The target is a Por secretion system C-terminal sorting domain-containing protein from Epilithonimonas hungarica.

Target sequence: MGIVALMNIKNSIKVYPNPVSAGNQYTVNITWDGPALNQIYNLQVYNGNGGYVFGYQPTNGINYTTFSLQNQLPGIFIVNFTLNTGQVISKNILKW

Starting nanobody, numbered sequentially along the chain: QVQLVESGGGSVQAGGSLRLSCAASGVLTDNSLLGWFRQAPGKQREFVAAIVLSGGITYYADSVKGRFTITRDNAKNTMYLQMDSLKPEDTAVYYCNAKRILRSGSYEDYWGQGTQVTVSS

Backbone model:
């Protein structure tokens, strides 16, 4: 798919709160609606050293997931969304 | 040990600008996080902006996006917060914070003493 369609999908994926903090027990919420709905094959989360943290493969009709970063050091985490097309979209999470 | 000293606070009319500085003494690791928080009277301290030293990636609270800019001068070991288009709602004590990641799998948390920013209408 073209770059405008990818940007629309990326913009419809929400990762929150960002930063995550102790006030919510470092819980990350990810939602995908509109252009991203039913487009995500899986997502994988990595820490700043490339270590695997979390993975999720959505089923049809599911548009959210949650996970905790409580056992991770503060820093940047990368969420890679692999689309059904095989293309990858990335978003960052700051754990503070 | 790391010590943080804020400066640049003051009073300004709405629409004006201020630039805060946070000078760090001591050694910060490449994976350290530097940030600004603020606390208005009667409110909880809230996140404003952060910069991650590795890669220089920045994050902003929604309430300040497009108006505030965080930067770092590595040579001076100093972080800056440029605050433009200031509003009365930005009135608060602004705190500099650093998190230094330790090899033990924990981190050290350092706070400055704070600097007052007052925005009058």
């Amino acid at each position: 798919m073209g770059i405008v369609a990818l940007m629309n999908i990326k913009n419809s994926i929400k990762v929150y709160p960002n930063p995550v903090s102790a006030g919510n027990q470092y819980t990350v919420n990810i939602t995908w609606d509109g252009p991203a709905l039913n487009q995500i094959y899986n997502l994988q989360v990595y820490n700043g050293n490339g270590g695997y943290v979390f993975g999720y493969q959505p089923t049809n009709g599911i548009n959210y997931t949650t996970f905790s970063l409580q056992n991770q050091l503060p820093g940047i985490f990368i969420v890679n969304f692999t689309l059904n097309t095989g293309q990858v979209i990335s978003k960052n999470i700051l754990k503070w | 040990q790391v010590q943080l000293v804020e400066s640049g606070g003051g009073s300004v009319q709405a629409g004006g600008s201020l630039r805060l500085s946070c000078a760090a003494s001591g050694v910060l690791t490449d994976n350290s996080l530097l940030g600004w928080f603020r606390q208005a009277p009667g409110k909880q301290r809230e996140f404003v902006a952060a910069i991650v030293l590795s890669g220089g990636i920045t994050y902003y609270a929604d309430s300040v996006k497009g108006r505030f800019t965080i930067t770092r001068d590595n040579a001076k070991n100093t972080m800056y917060l440029q605050m433009d288009s200031l509003k009365p709602e930005d009135t608060a004590v602004y705190y500099c914070n650093a998190k230094r990641i330790l090899r033990s799998g924990s981190y050290e948390d350092y706070w400055g003493q704070g600097t007052q920013v007052t925005v009058s209408s």

All structures and binding effects described here are computed predictions, not laboratory measurements.

## Trial 1

Q: The binder's CDR2 residue Ile57 touches target Ile76. In CDR3, Asn97 hydrogen-bonds to target Trp96, Gly105 grazes target Leu73, and Tyr107 meets target Pro74. What do Ile57→Leu, Asn97→Ile, Gly105→Thr and Tyr107→Val do?

A: Predicted binding is about the same, so the starting design remains the current lead. Thr105 has no stable contact, while the others keep their partners. The lost hydrogen bond appears dispensable.

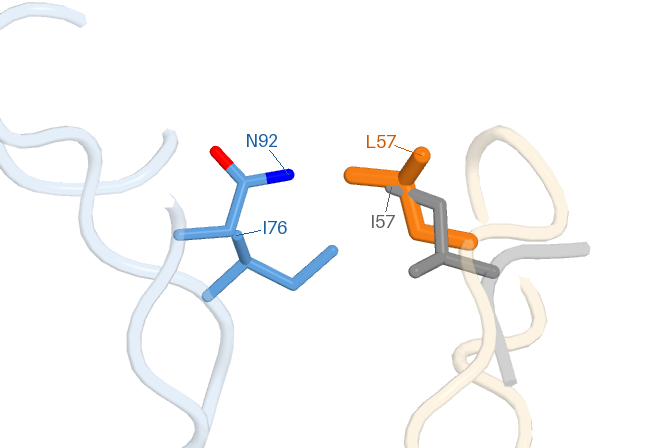
Ile57→Leu, with the old side chain gray, the new one orange, and target Ile76 and Asn92 blue. Dashes in these pictures mark polar contacts in a single prediction; only those that persist from model to model count as bonds in the text.

## Trial 2

Q: In CDR2, Val52 touches target Ile76, Gly55 has no stable contact, and Tyr59 meets target Asn18 and Leu94. What follows from Val52→Asp, Gly55→Asn and Tyr59→Ile, plus Gly105→Tyr beside target Leu73?

A: The variant is predicted to bind more tightly and becomes the current lead. Asp52 hydrogen-bonds to the backbone of target Ile76, Ile59 covers target Ile76 and Leu94, and Tyr105 rests against target Leu73. Asn55 makes only glancing contacts. The new bond and nonpolar packing may both contribute.

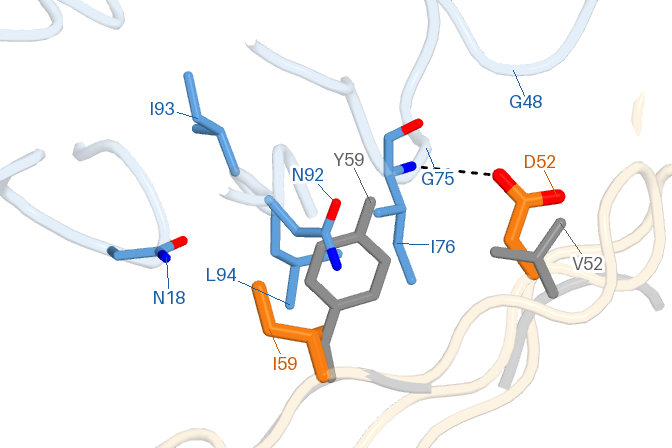
Tyr59→Ile and Val52→Asp, with target Asn18, Ile76 and Leu94.

## Trial 3

Q: Asp52 bonds to target Ile76, Ile57 touches target Ile76 and Ile78, Ser54 skims target Gly48 and Asn49, and CDR3's Ser106 grazes target Leu73. How do Asp52→Pro, Ser54→Asn, Ile57→Phe and Ser106→Gly fare?

A: The predicted effect is strongly negative, with no reliable binding arrangement. One possible cause is that proline cannot reproduce the aspartate's hydrogen bond.

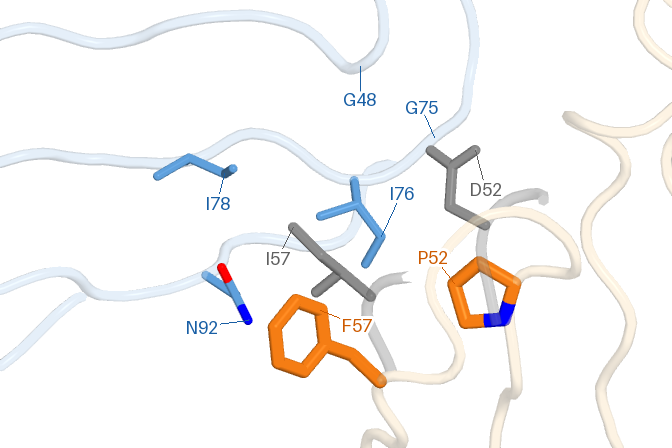
Ile57→Phe and Asp52→Pro, with target Gly48, Ile76 and Ile78.

## Trial 4

Q: What happens when Ile57→Ala alone shortens the side chain lying against target Ile76 and Ile78?

A: It is expected to enhance affinity, and the variant becomes the current lead. Ala57 retains only target Ile76. Binder Ser54 gains a hydrogen bond to the backbone of target Gly48, and binder Leu33 reaches target Ile76, although Asn97 loses its bond. Less bulk may let CDR2 settle closer.

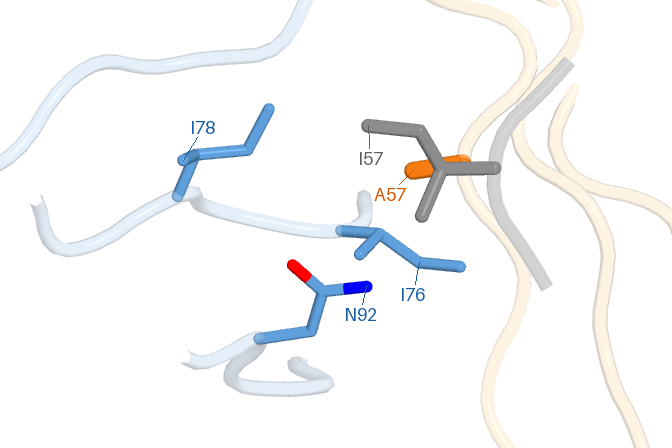
Ile57→Ala, with target Ile76, Ile78 and Asn92.

## Trial 5

Q: In CDR1, Leu33 contacts target Pro74, Gly75, Ile76, Leu94 and Trp96, and Gly35 grazes that tryptophan. Binder Asn55 now bonds to the backbone of target Ile76, and Tyr105 touches target Leu73. What do Leu33→Arg, Gly35→Pro, Asn55→Asp and Tyr105→His do?

A: The variant is predicted to bind far more weakly and cannot be placed confidently. Arginine may bury a charge in a nonpolar patch, and proline may distort the backbone.

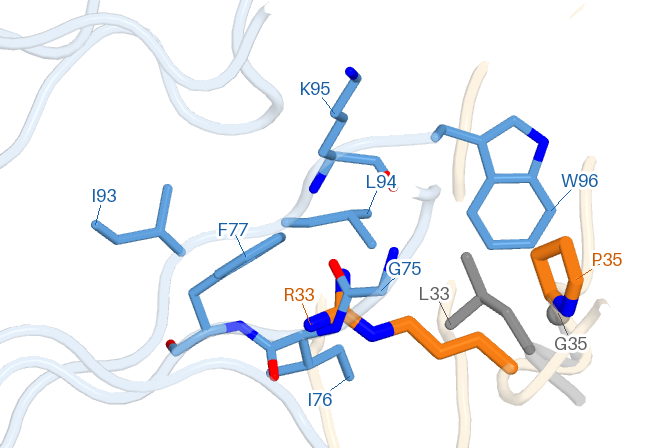
Leu33→Arg and Gly35→Pro, with target Ile76, Leu94 and Trp96.

## Trial 6

Q: Binder Ala50 and Ile59 share target Leu94, while in CDR3, Lys99 meets target Pro74 and Trp96 and Tyr105 meets target Leu73. What about Ala50→Phe, Ile59→Met, Lys99→Ile and Tyr105→Ile?

A: They are expected to reduce affinity sharply, and no dependable complex emerges. Phenylalanine may overfill alanine's space, though no mutation is tested separately.

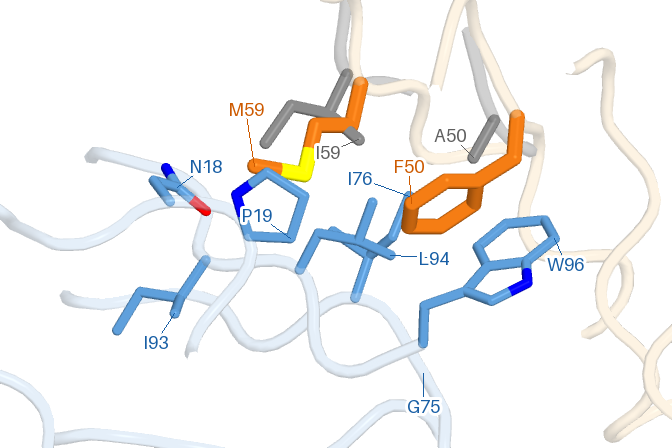
Ile59→Met and Ala50→Phe, with target Ile76, Leu94 and Trp96.

## Trial 7

Q: Binder Asn97 rests against target Trp96. What is the effect of Asn97→Asp?

A: Predicted affinity is essentially unchanged, and the current lead stays. The similarly shaped aspartate keeps the contact, suggesting that its charge is tolerated.

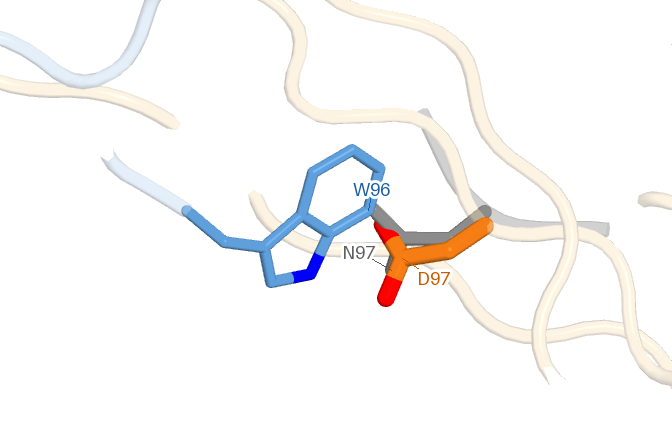
Asn97→Asp, with target Trp96.

## Trial 8

Q: Binder Gly35 skims target Trp96, while Asp52, Ser54 and Asn55 hydrogen-bond to the target backbone at Ile76 or Gly48. How do Gly35→Glu, Asp52→Asn, Ser54→Thr and Asn55→Met fare?

A: Much weaker binding is predicted, with the binder's position uncertain. Methionine lacks asparagine's hydrogen-bonding amide, and glutamate may crowd the tryptophan.

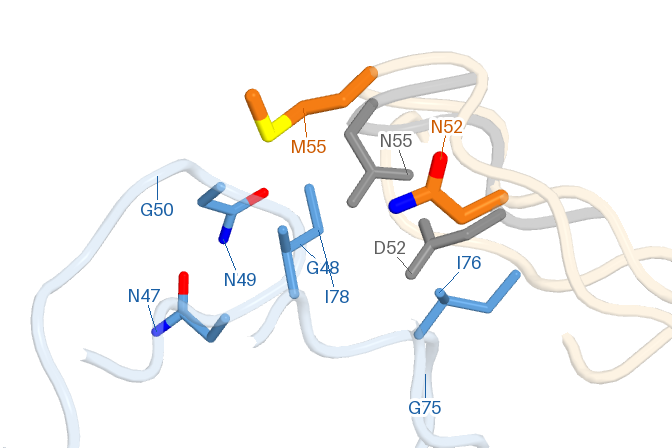
Asn55→Met and Asp52→Asn, with target Gly48 and Ile76.

## Trial 9

Q: Binder Ala57 and Ile59 touch target Ile76, Lys99 meets target Pro74 and Trp96, and CDR3's Arg103 has no lasting contact. What follows from Ala57→Arg, Ile59→Tyr, Lys99→Arg and Arg103→Gly?

A: The predicted effect is negative. Arg57, Tyr59 and Arg99 hydrogen-bond to target Gly48, Asn18 and Trp96, respectively. However, binder Leu33 loses target Ile76 and Leu94, and binder Ala50 also loses that leucine. This nonpolar packing may matter more than the added bonds.

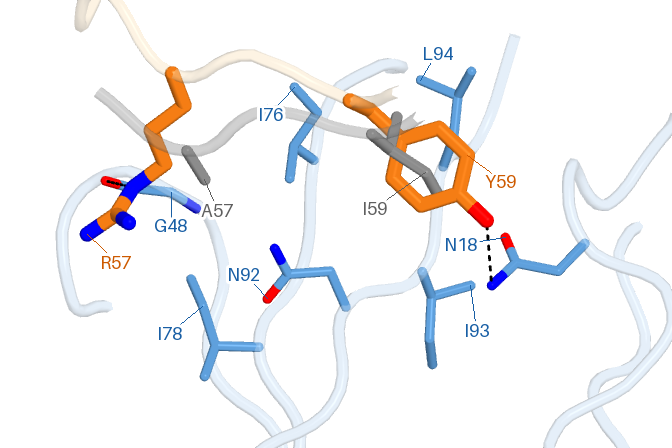
Ile59→Tyr and Ala57→Arg, with target Asn18, Gly48, Ile76 and Leu94.

## Trial 10

Q: Binder Leu33, Ala57 and Ile59 all contact target Ile76, and CDR1's Leu34 brushes target Trp96. What do Leu33→Met, Leu34→Trp, Ala57→Ile and Ile59→Asn do?

A: They are expected to reduce affinity greatly, leaving no trustworthy pose. The set reverses the favorable shortening at 57 and puts a polar amide against nonpolar residues, either of which could hurt.

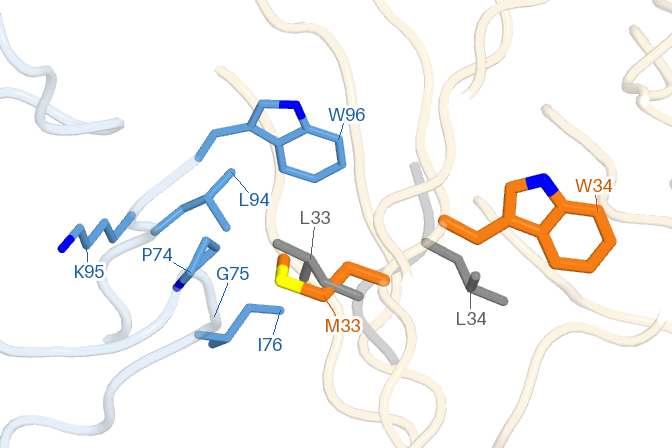
Leu33→Met and Leu34→Trp, with target Pro74, Ile76, Leu94 and Trp96.

## Trial 11

Q: Binder Leu34 makes only marginal contact with target Trp96. What does Leu34→Thr do alone?

A: The variant is predicted to bind more weakly. Thr34 remains marginal and binder Asn97 regains its bond to target Trp96, so the contacts do not explain the loss.

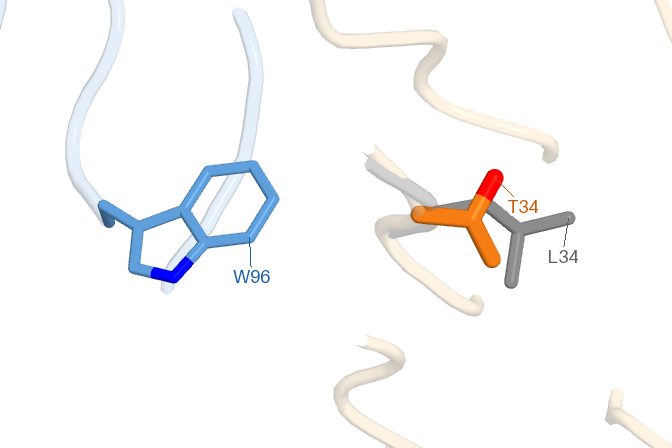
Leu34→Thr, with target Trp96.

## Trial 12

Q: Binder Leu33, Lys99 and Tyr107 surround target Pro74, which CDR3's Ile101 grazes. How do Leu33→Phe, Lys99→Glu, Ile101→Met and Tyr107→Ile fare?

A: The predicted effect is strongly negative, and the new contacts are uncertain. A rigid ring at 33 or the charge reversal at 99 may disrupt the fit.

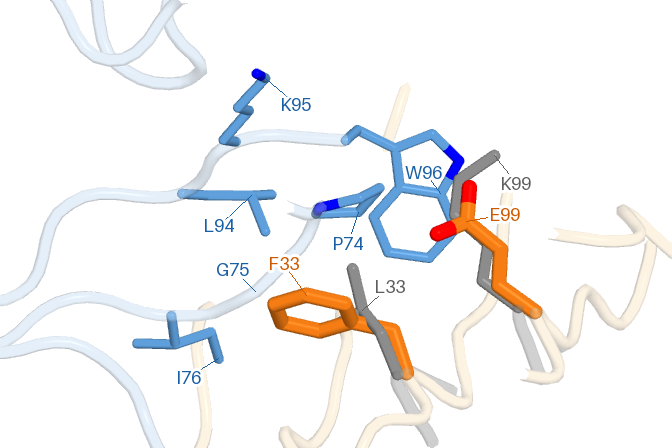
Leu33→Phe and Lys99→Glu, with target Pro74, Leu94 and Trp96.

## Trial 13

Q: Binder Leu33, Ala50 and Lys99 flank target Trp96, and Tyr105 covers target Leu73. What about Leu33→Ala, Ala50→Thr, Lys99→Arg and Tyr105→Asn?

A: The design is predicted to bind far more weakly, without a credible docked structure. The smaller side chains at 33 and 105 probably give up nonpolar contact.

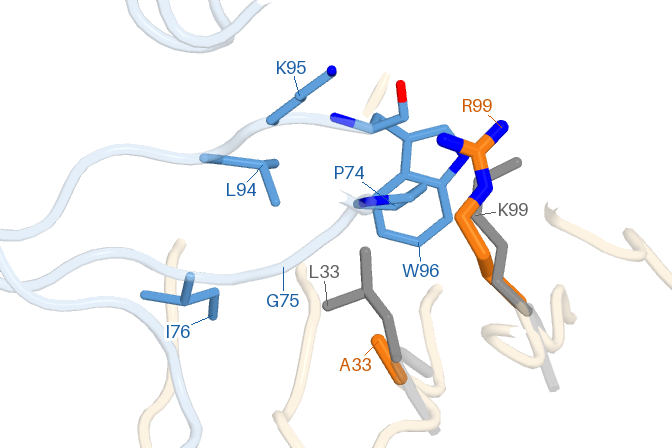
Leu33→Ala and Lys99→Arg, with target Pro74, Leu94 and Trp96.

## Trial 14

Q: Binder Gly35 brushes target Trp96, Asp52 bonds to target Ile76, and Tyr105 and, faintly, Ser106 touch target Leu73. What follows from Gly35→Ala, Asp52→Tyr, Tyr105→Phe and Ser106→Lys?

A: A large drop in affinity is expected, and no reliable pose is found. Tyrosine may be too bulky to preserve the bond at 52.

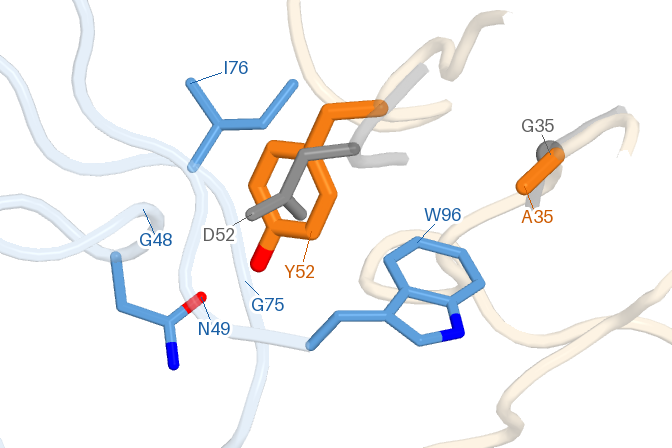
Asp52→Tyr and Gly35→Ala, with target Gly48, Ile76 and Trp96.

## Trial 15

Q: CDR2's Thr58 hydrogen-bonds through its own backbone to target Asn92. What does Thr58→Ala do?

A: It is expected to reduce affinity. The bond survives, so the contacts offer no explanation. Threonine, which favors extended backbones, might support the local shape.

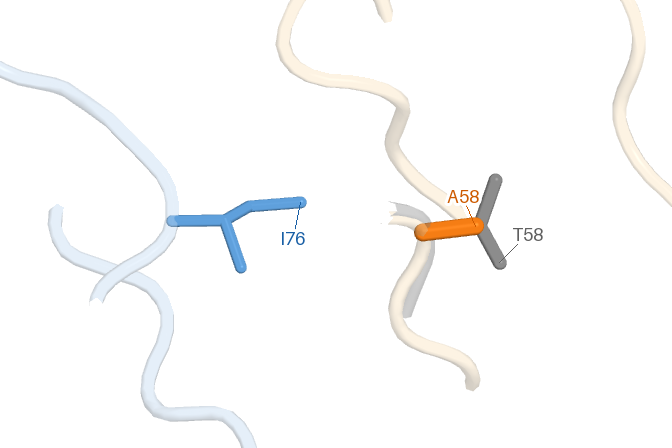
Thr58→Ala, with target Ile76.

## Trial 16

Q: CDR1's Leu28 has no stable contact, Ser54 bonds to target Gly48, Asn97 touches target Trp96, and Ile101 skims target Leu73 and Pro74. How do Leu28→Pro, Ser54→Thr, Asn97→Asp and Ile101→Tyr fare?

A: The predicted effect is positive, making this the current lead. Tyr101 lies against target Leu73 and Pro74 and hydrogen-bonds to the latter's backbone. Asp97 bonds to target Trp96, Thr54 keeps serine's bond, and Pro28 stays unengaged. Tyrosine's greater reach is a plausible contributor, although it is not tested alone.

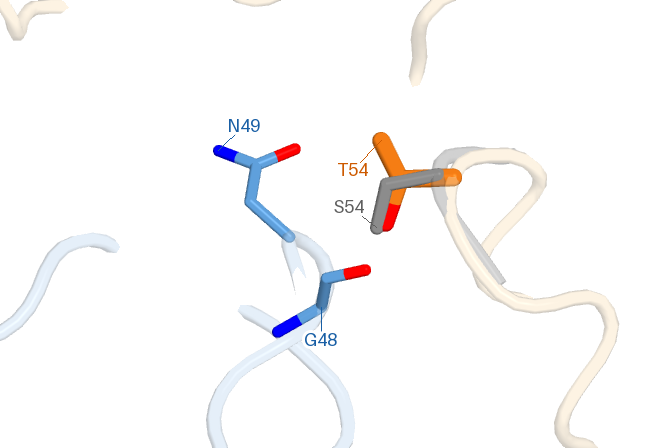
Ser54→Thr, with target Gly48 and Asn49.

## Trial 17

Q: Binder Leu33 and Ile59 share target Ile76 and Leu94, Thr54 bonds to target Gly48, and Tyr107 meets target Pro74. What do Leu33→Thr, Thr54→Ser, Ile59→Thr and Tyr107→Phe do?

A: The variant is predicted to bind much more weakly. Thr33 retains only target Trp96, and binder residues 52, 54 and 55 lose their previous hydrogen bonds. Thr59 bonds to target Asn18 and Asn92, but new polar contacts apparently cannot compensate.

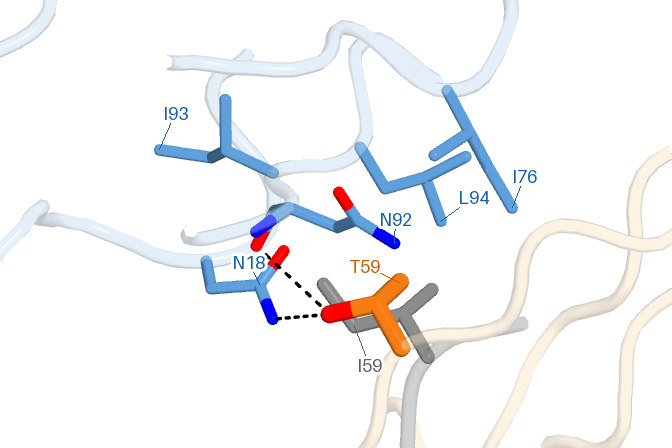
Ile59→Thr, with target Asn18, Ile76, Asn92 and Leu94.

## Trial 18

Q: Binder Ser106 lightly brushes target Leu73. What is the effect of Ser106→Gly?

A: The predicted effect is roughly neutral, so the current lead keeps serine. Glycine makes the same faint contact, suggesting that the hydroxyl contributes little.

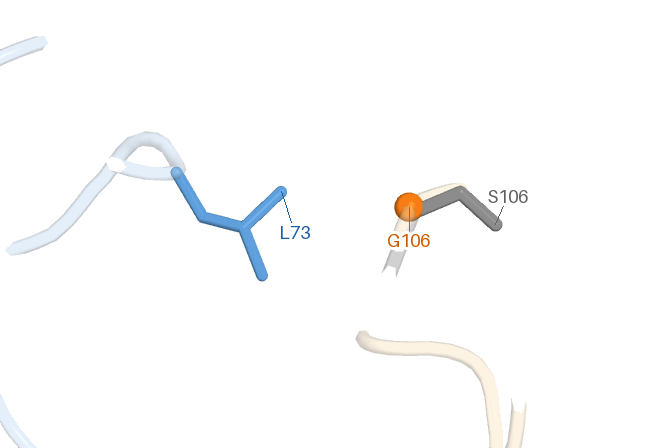
Ser106→Gly, with target Leu73.

## Trial 19

Q: Binder Leu33 spans the nonpolar patch, while Asn55, Asp97 and Tyr105 hydrogen-bond to target Ile76, Trp96 and Asn71, respectively. What follows from Leu33→Phe, Asn55→Leu, Asp97→Tyr and Tyr105→Trp?

A: They are expected to reduce affinity severely, with no convincing complex. The larger rings may crowd the interface, and leucine's side chain cannot hydrogen-bond.

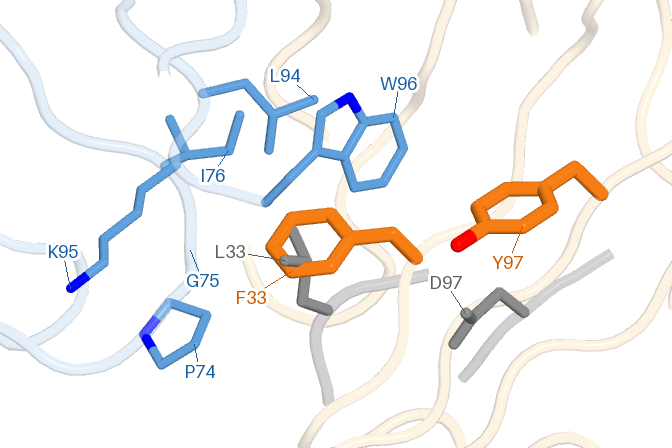
Leu33→Phe and Asp97→Tyr, with target Ile76, Leu94 and Trp96.

## The resulting design

The best design comes from trial 16 and also carries the mutations of trials 2 and 4. It is predicted to bind far more tightly than the starting nanobody, with a confidently modelled interface.

Final sequence: QVQLVESGGGSVQAGGSLRLSCAASGVPTDNSLLGWFRQAPGKQREFVAAIDLTNGATIYADSVKGRFTITRDNAKNTMYLQMDSLKPEDTAVYYCDAKRYLRSYSYEDYWGQGTQVTVSS

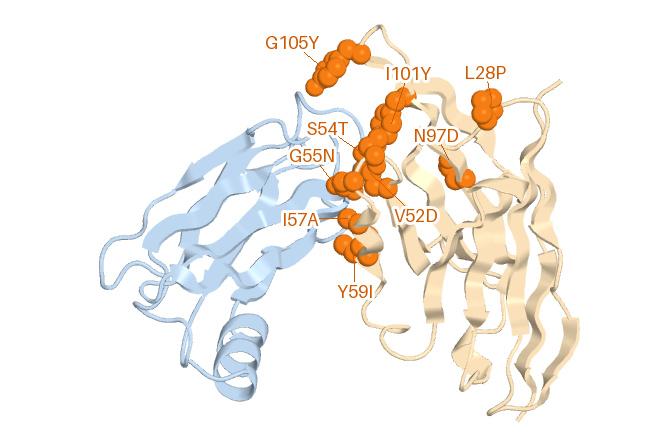
The whole final complex, with the target pale blue, the binder pale orange, and side chains that differ from the start as orange spheres.

The predictions favor close nonpolar coverage of target Pro74, Ile76, Leu94 and Trp96. Binder Leu33 reaches all of them, supported by Ala50, Ile59, Lys99, Tyr107 and the framework's Phe37 and Phe47. In CDR2, they favor a small residue at 57, threonine at 58, and short polar side chains at 52, 54 and 55 that bond to the target backbone at Gly48 and Ile76. In CDR3, tyrosines at 101 and 105 suit the target loop around Leu73, combining packing with hydrogen bonds. Binder positions 97 and 106 tolerate some change.

The predictions argue against Leu34→Thr, Thr58→Ala and trading central packing for extra hydrogen bonds. Every variant replacing binder Leu33, Gly35, Ala50 or Asp52 is also predicted to bind far more weakly, although those mutations always come with others, so their individual costs remain uncertain.